Side-chain changes in a minibinder against sigma-24

The target was the RNA polymerase subunit sigma-24 from Paenibacillaceae, and the binder was a 63-residue miniprotein.

Target sequence: MNDNQIIEKIQHGEQHYFRLLYDKYFEYALRVSSIILRNQQSSAKDVVQEAFIRVYRNLNQFDLDREFKPWFYTILLNECKRVSQKNNYNVAAFEQVEEPLHQDQHPFIEYESLYTAIQQLDEHNRIPVILKYMHDMKDLEIAAVLQENVNTIKSRLYKARMKLKNLLQHESGGAVQ

Starting binder: MSKSREEKIEEIEELFERLKEALRKLFDAAEKGPNEENEEEMEKLDREIARLFMKIKEVKKQL

A model of the two together, with the target as the first chain:
């Protein structure tokens, strides 16, 4: 059952089908919010819950000729932006390595360096990267979510990829394996 | 019979090596600029990278 079939059932009064959308998108939404919020990752679960509340309230008016996924992520990104602006936080990138496992092993260190490099991107470059790689969005879908021309999204992704490449190469500095 | 912690760490390491390789290919393709053949290759790499991020996160949750 695809997203729009699920939404159609909800629009006809079968509200229990909302759980299928929640289950399908919750883990991705939590991952995206955690990356965007960085040092405010404790807020990520609340942001995701708020996004789903807004989805639930507006599904009866959702246009079934549209795709759900871009619409959902517009709502999610807006909630993330609200929380980020509220906390007025300078990037002191010290934070949370996922607790039990970043120690000792070279691949885990490099994996955390990739997440750190994504976090060092400014919001302009970071959001398209997250939508592309954390949510497997095509350029046209990202353009719809961000309400921009697809060629603008391609340019933003190009710049973001080059910044990411430079950050990863600069970290590798020439020592090493 | 679930995988041991050590086996899951090894799986993450293998997934991360694949992710690094896909990223390097993506960066090389992006530097060549836009054309239809290059865009198709980049689209495949984008999808592979996204799947690898998701898989690594899933395995890390099980540790």
């Amino acid at each position: 059952m695809n997203d729009n079939q699920i939404i159609e059932k909800i629009q006809h009064g079968e509200q229990h089908y909302f759980r299928l959308l929640y289950d399908k998108y919750f883990e991705y939404a939590l991952r995206v919010s955690s990356i965007i919020l960085r040092n405010q990752q404790s807020s990520a679960k609340d942001v995701v819950q708020e996004a789903f509340i807004r989805v639930y309230r507006n599904l009866n008016q959702f246009d079934l000729d549209r795709e759900f996924k871009p619409w959902f992520y517009t709502i999610l990104l807006n909630e993330c932006k609200r929380v980020s602006q509220k906390n007025n936080y300078n990037v002191a990138a010290f934070e949370q390595v996922e607790e039990p496992l970043h120690q000792d092993q070279h691949p885990f260190i490099e994996y955390e360096s990739l997440y750190t490099a994504i976090q060092q991107l400014d919001e302009h470059n970071r959001i398209p990267v997250i939508l592309k790689y954390m949510h497997d969005m095509k350029d046209l879908e990202i353009a719809a979510v961000l309400q921009e021309n697809v060629n603008t999204i391609k340019s933003r992704l190009y710049k973001a990829r080059m910044k990411l490449k430079n950050l990863l190469q600069h970290e590798s500095g020439g020592a090493v394996q | 019979m679930s995988k041991s912690r050590e086996e899951k760490i090894e799986e993450i390491e293998e997934l991360f090596e694949r992710l690094k390789e896909a990223l390097r290919k993506l960066f090389d393709a992006a530097e060549k600029g836009p054309n239809e053949e290059n865009e198709e290759e980049m689209e495949k790499l984008d999808r592979e990278i996204a799947r690898l991020f998701m898989k690594i996160k899933e395995v890390k949750k099980q540790l």

All structures and binding effects here were estimated by computation, and none was tested in an experiment.

The binder began as two helices joined by a loop, lying across a largely helical surface of the target. At one end, its I9, I12, F16, I56 and K60 gathered around target F108, E110 and Y111. In the middle, its L19, L23 and F53 covered target L114. Farther along, binder F27 rested against target R161, L164, K165 and L168, while binder D46 formed salt bridges with target K132 and R161 and a hydrogen bond with Y133. Each variant was built on the running best, initially this design, and compared with it.

1. The variant with I9H, K20E and A30V came out behind in the prediction. All three positions were in the binder's first helix. H9 gave up the isoleucine's contact with target F108, and E20 lost the lysine's salt bridge to target E110, as expected when a base becomes an acid. V30 reached target Y158, R161 and M162 more fully than alanine had. The losses may have outweighed that gain, but the three effects could not be separated.

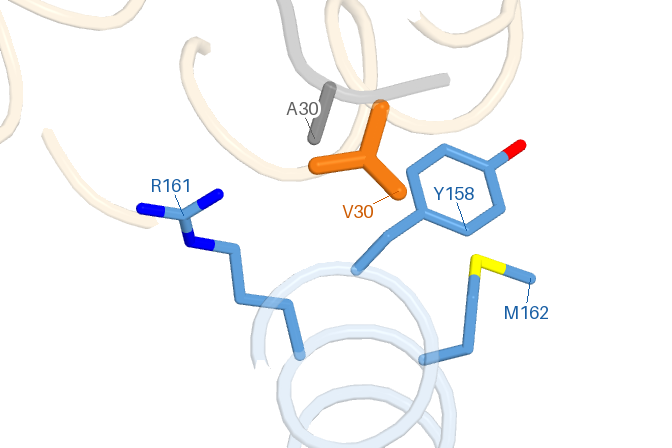
A30V beside target Y158, R161 and M162, with the old side chain in gray, the new one in orange and target residues in blue. Only one of the repeated predictions is pictured each time, with dashes for its possible hydrogen bonds; the discussion ignores those that don't recur across predictions.

2. Predicted affinity decreased with F16N, A30Y and L63F. F16 had lain against target E110 and Y111, whereas asparagine kept only E110 and added a hydrogen bond to the backbone of target P107. Y30 met target Y158, R161 and M162, hydrogen bonding to R161, and F63 at the binder's tail found target F108. Meanwhile, binder I9 left F108 and binder K20 lost its salt bridge. The new contacts did not add up to a gain, and no single change could be blamed.

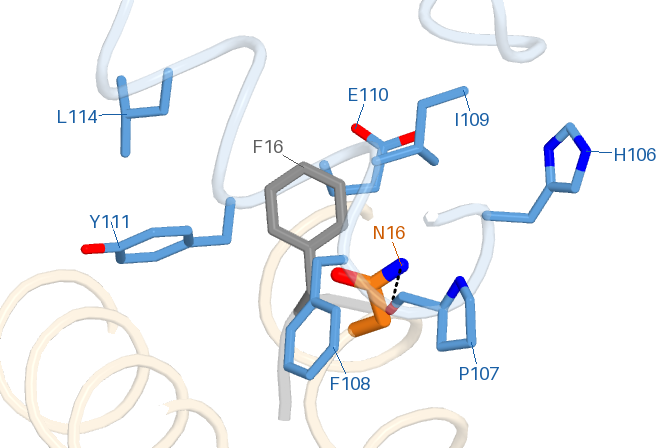
F16N with the target stretch around P107, E110 and Y111.

3. D46E alone, in the second helix, made a far poorer predicted binder. Glutamate kept both salt bridges, to target K132 and R161, and the hydrogen bond to Y133. Only the contact of binder E31 with target M162 disappeared, which hardly explained so large a drop. Perhaps the extra methylene group made the same network fit less comfortably.

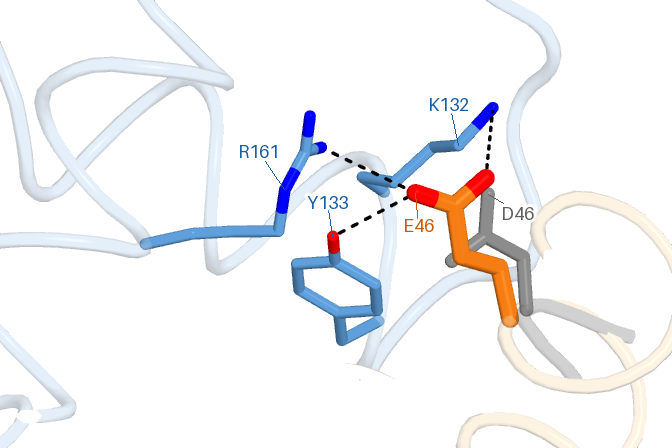
D46E among target K132, Y133 and R161.

4. With I9E, the design scored below the running best. Glutamate still touched target F108, and binder A30 gained a contact with target Y158. The likely cost was chemical, since a charged group is a less suitable neighbor for a phenyl ring than isoleucine's hydrocarbon.

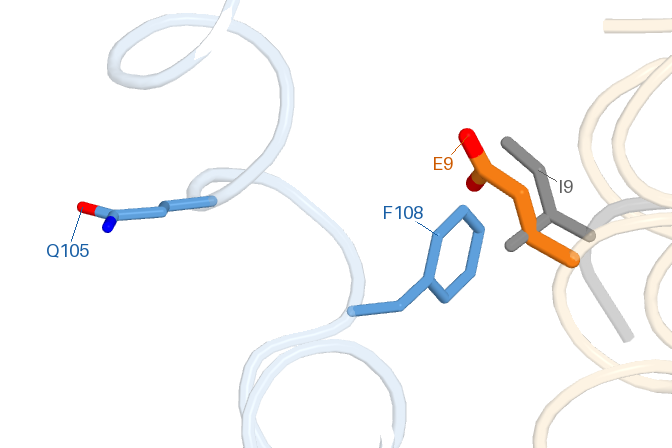
I9E near target Q105 and F108.

5. Pairing E13T with K20R lowered predicted affinity. Position 13 only grazed target P107 with either side chain, and arginine preserved the salt bridge to target E110. Elsewhere, binder I9 lost target F108 while binder F53 gained target Y111. These small shifts offered no clear explanation.

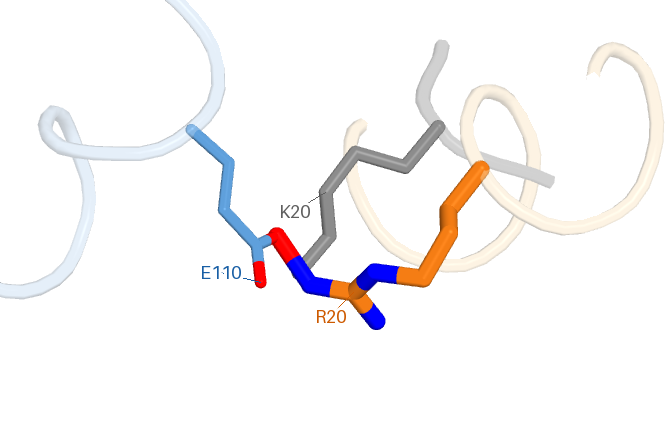
K20R opposite target E110.

6. M42I came out ahead in the prediction and became the running best. This second-helix position made only glancing contact with target R161, before and after. Binder F53 traded target M134 for Y111, and binder D46 came near the like-charged target D139. The stiffer, branched isoleucine may have adjusted how the helices sat, though the contacts did not establish a cause.

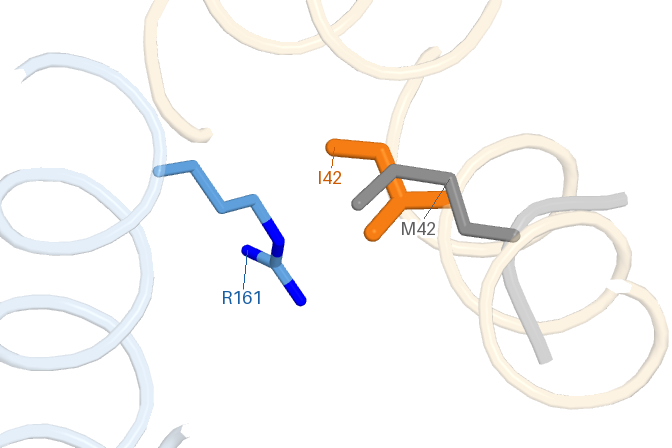
M42I near target R161.

7. Together, F16R and G33D produced a large decrease in predicted affinity. Arginine stayed against target E110 but formed no salt bridge and lost the phenylalanine's contact with target Y111. In the binder's loop, aspartate lost the faint contact that glycine had made with target Y158. A bulky charge at 16 could have been costly, as could removing a glycine that helped the chain turn.

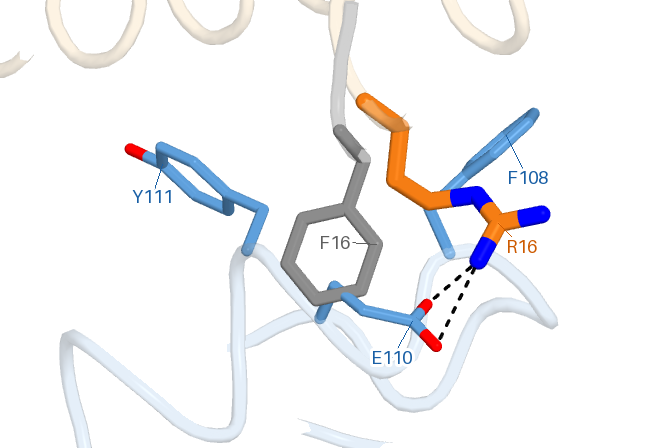
F16R beside target F108, E110 and Y111.

8. The single change F27L scored far below the running best. Phenylalanine had reached from the first helix to target R161, L164, K165 and L168. Leucine held on to R161 and K165 but lost both target leucines. Hydrophobic character alone was apparently insufficient, and the ring's size and reach seemed to matter.

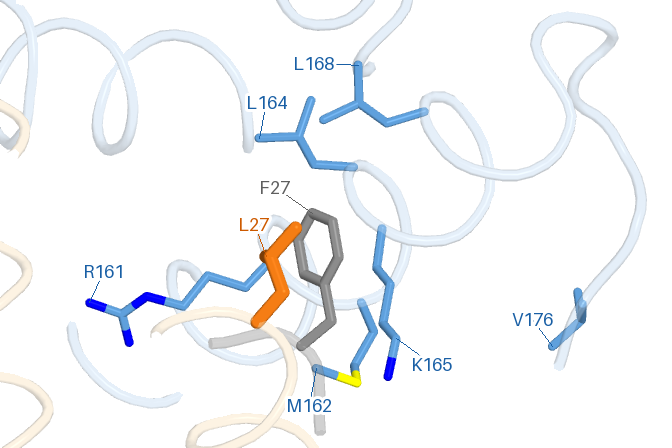
F27L at the target surface around R161, L164, K165 and L168.

9. K60E, near the end of the second helix, gave a poorer predicted binder. In the running best, the lysine lay against target F108 and formed a salt bridge with target E112. Glutamate did neither and merely brushed target Y111. Losing both the nonpolar contact and the charge pairing plausibly accounted for the result.

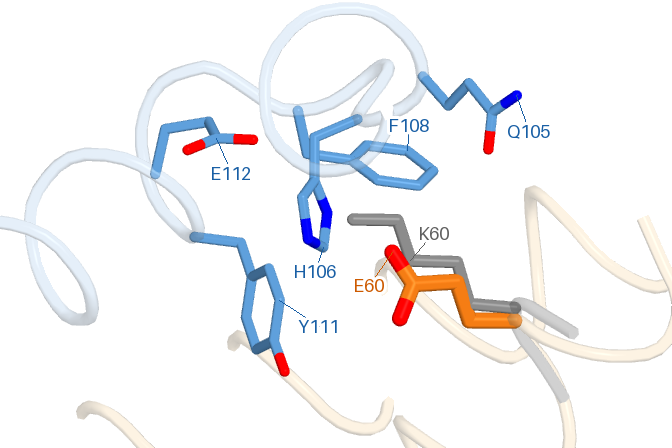
K60E near target F108, Y111 and E112.

10. Predicted affinity increased when E13R, F16G and K60I were combined, and all three were carried forward. R13 settled against target P107, which glutamate had only skimmed. G16 gave up target Y111 and scarcely reached E110. I60 dropped the salt bridge but met both target F108 and Y111, suiting their aromatic rings. Binder K57 also gained Y111, binder F53 swapped target Y133 for M134, and binder K20 lost its salt bridge while staying against E110. Credit could not be assigned to one change, but in this setting neither the ring at 16 nor the charge at 60 was required.

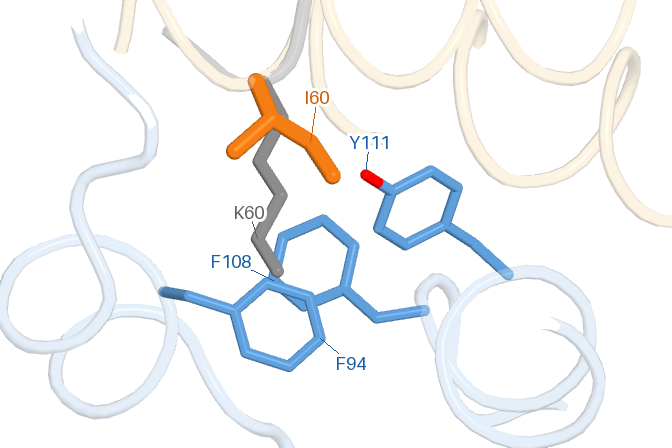
K60I with target F94, F108 and Y111, the old binder overlaid on the new pose.

11. K20R, now on its own, left predicted affinity about the same and was not kept. Arginine stayed against target E110 and restored the salt bridge. Binder K57 gained target R31, while binder L26 lost target Y133. The charge pair brought no net benefit, possibly because water competed for it.

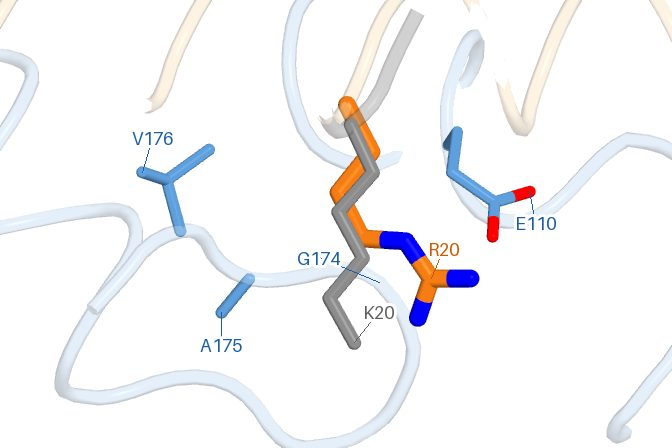
K20R with target E110, G174, A175 and V176.

12. I60V fell behind the running best in the prediction. Isoleucine had touched target F108 and Y111, whereas valine, one carbon smaller, made no lasting contact with the target. This suggested that a nonpolar residue here needed enough length to reach the rings.

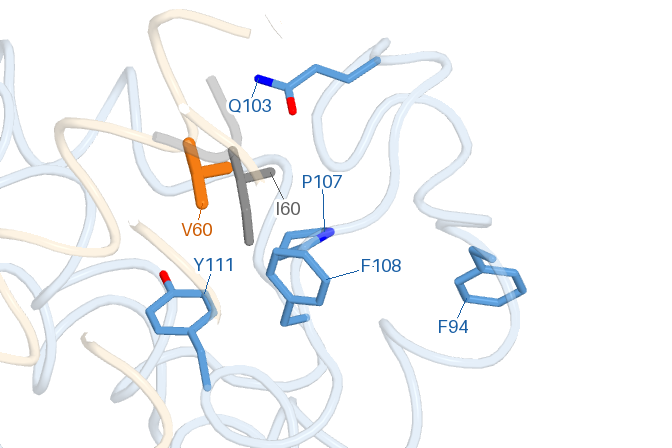
I60V near target F108 and Y111.

13. The R13F and R47W variant was a poorer predicted binder. Phenylalanine kept the arginine's contact with target P107. In the second helix, tryptophan removed a positive charge from near target K138 but made little contact with neighboring D136, and binder L26 lost target Y133. Relieving the repulsion was not enough, perhaps because the two large rings found little new surface to cover.

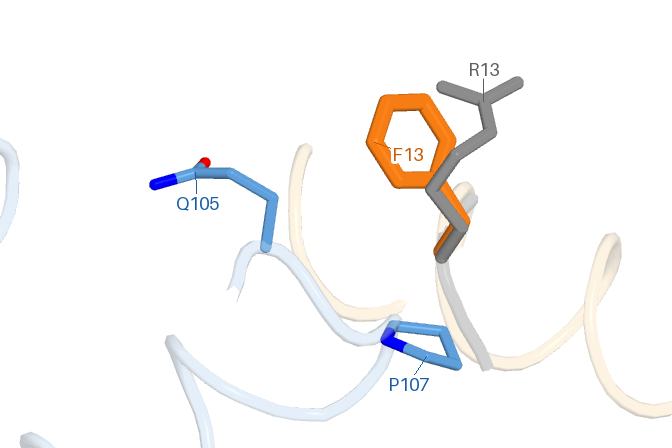
R13F beside target Q105 and P107.

14. With A30V and R47H, the design scored above the running best and replaced it. Valine turned the alanine's light touches on target Y158 and M162 into firmer nonpolar contacts. Histidine removed the like-charge pairing with target K138, lay against target D136 and hydrogen bonded to it. Binder F27 gained target V176, although binder P34 lost Y158 and binder I60 lost F108. Both changes made chemical sense, but neither was isolated, and A30V had also been part of variant 1, which came out behind.

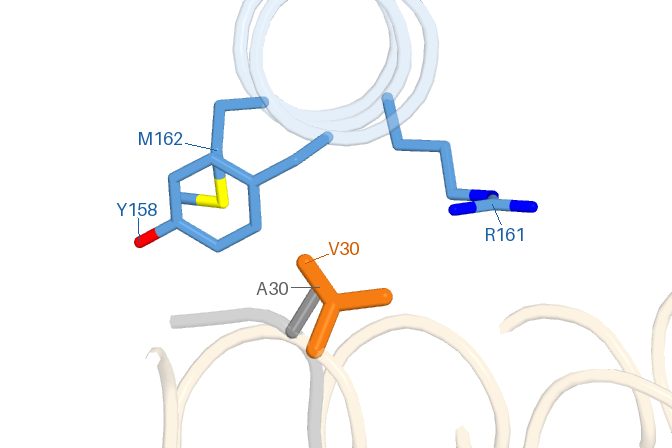
A30V against target Y158, R161 and M162.

15. D46W sharply decreased predicted affinity. The model could no longer place the binder with confidence, so no new contacts could be read. Aspartate had linked target K132, Y133 and R161, and a bulky, neutral ring could presumably neither fit that space nor supply the salt bridges.

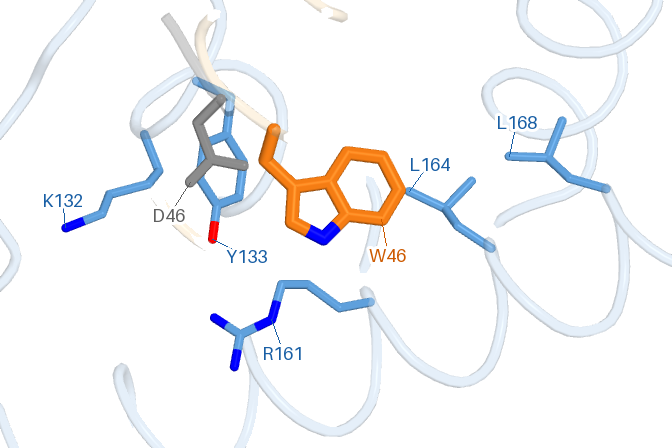
D46W with target K132, Y133, R161, L164 and L168.

16. The combination of D46L and K57R came out far behind in the prediction, again without a reliable binding pose. Leucine removed the charge that had paired with target K132 and R161, while arginine replaced a second-helix lysine lying against target Y111. Given the other results at 46, D46L was the likelier cause, though K57R was never tried alone.

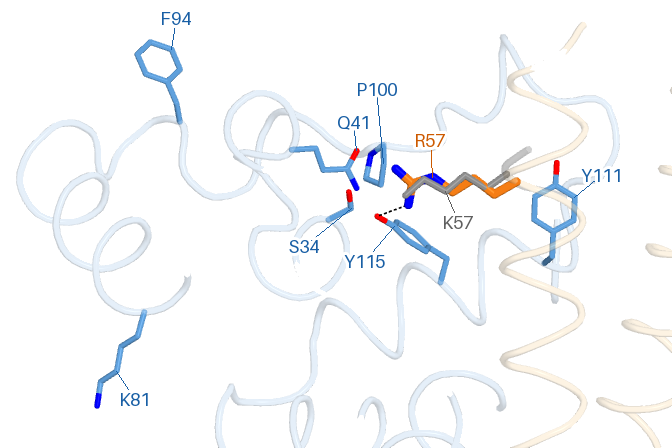
K57R with target residues including F94, Y111 and Y115.

17. I42Q with H47Y scored below the running best. Glutamine added a hydrogen bond to target R161, which isoleucine had hardly reached. Tyrosine stayed against target D136 but lost the histidine's hydrogen bond, and binder F27 lost target V176. The new bond may have been a poor trade for the old one and for isoleucine's fit, but the two changes were not separated.

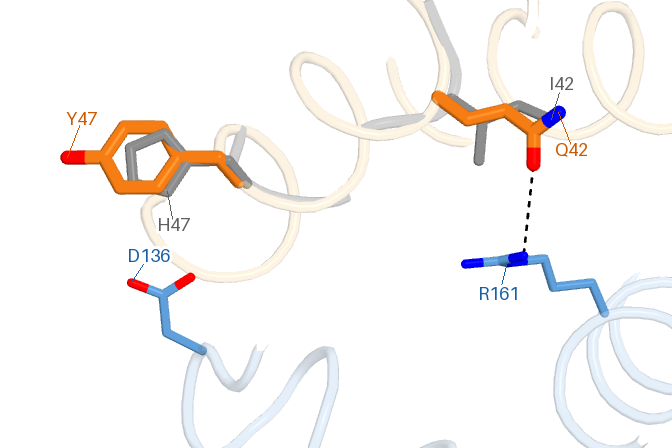
H47Y and I42Q with target D136 and R161.

18. F27D and I56D together made a much poorer predicted binder, whose position on the target was uncertain. F27 had covered target R161, L164, K165, L168 and V176, and I56 had rested on target Y111. Putting short acids into two largely nonpolar contacts probably disrupted them, even with basic target residues close to position 27.

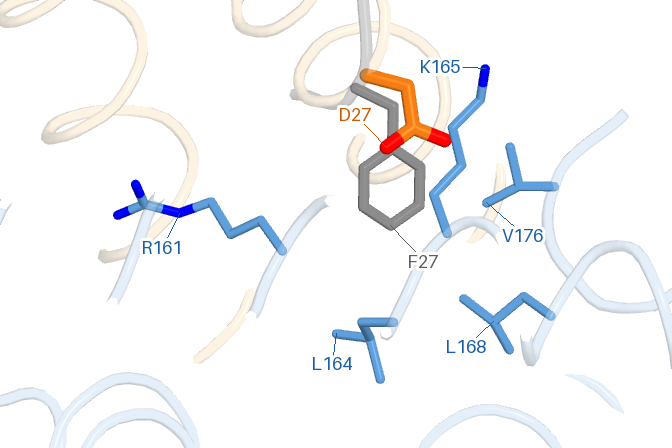
F27D near target R161, L164, K165, L168 and V176, the variant overlaid on the earlier design's pose.

The best design overall was variant 14, carrying E13R, F16G, A30V, M42I, R47H and K60I. It came out far ahead of the start in the prediction, with a confidently modeled interface.

Final binder: MSKSREEKIEEIRELGERLKEALRKLFDAVEKGPNEENEEEIEKLDHEIARLFMKIKEVIKQL

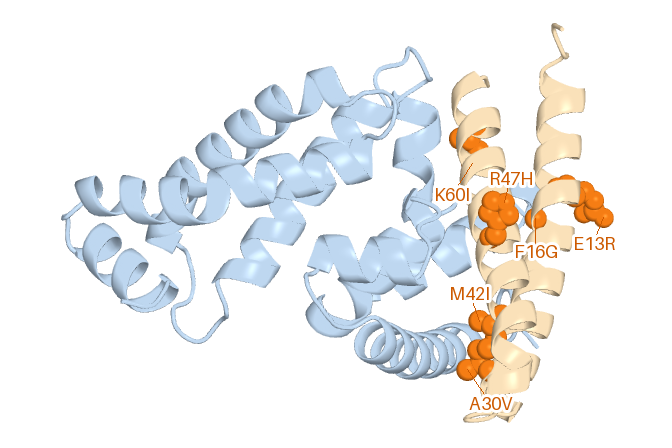
The whole final complex, with the target in pale blue, the binder in pale orange and side chains that differ from the start as orange spheres.

For this target, the predictions most clearly favored keeping two binder residues. One was aspartate at 46, a short acid engaging target K132, Y133 and R161, where even glutamate fared far worse. The other was phenylalanine at 27, large enough to reach target L164 and L168.

Around the target's P107, F108 and Y111, they favored isoleucine over glutamate at binder position 9 and over valine at 60. Binder L19, L23, I49 and F53 provided nonpolar contacts across target L114 and Y133, but were never varied. Isoleucine at 42 helped for reasons that remained unclear. Valine at 30, facing target Y158 and M162, and histidine at 47, bonding to target D136, were supported only as a pair, just as R13, G16 and I60 were gained only as a group.

The predictions argued against acids beside the target's aromatic rings, shortening side chains 27 or 60, and replacing D46. Added hydrogen bonds or salt bridges did not guarantee a gain, and the favored side chains were generally those whose length and shape suited their site.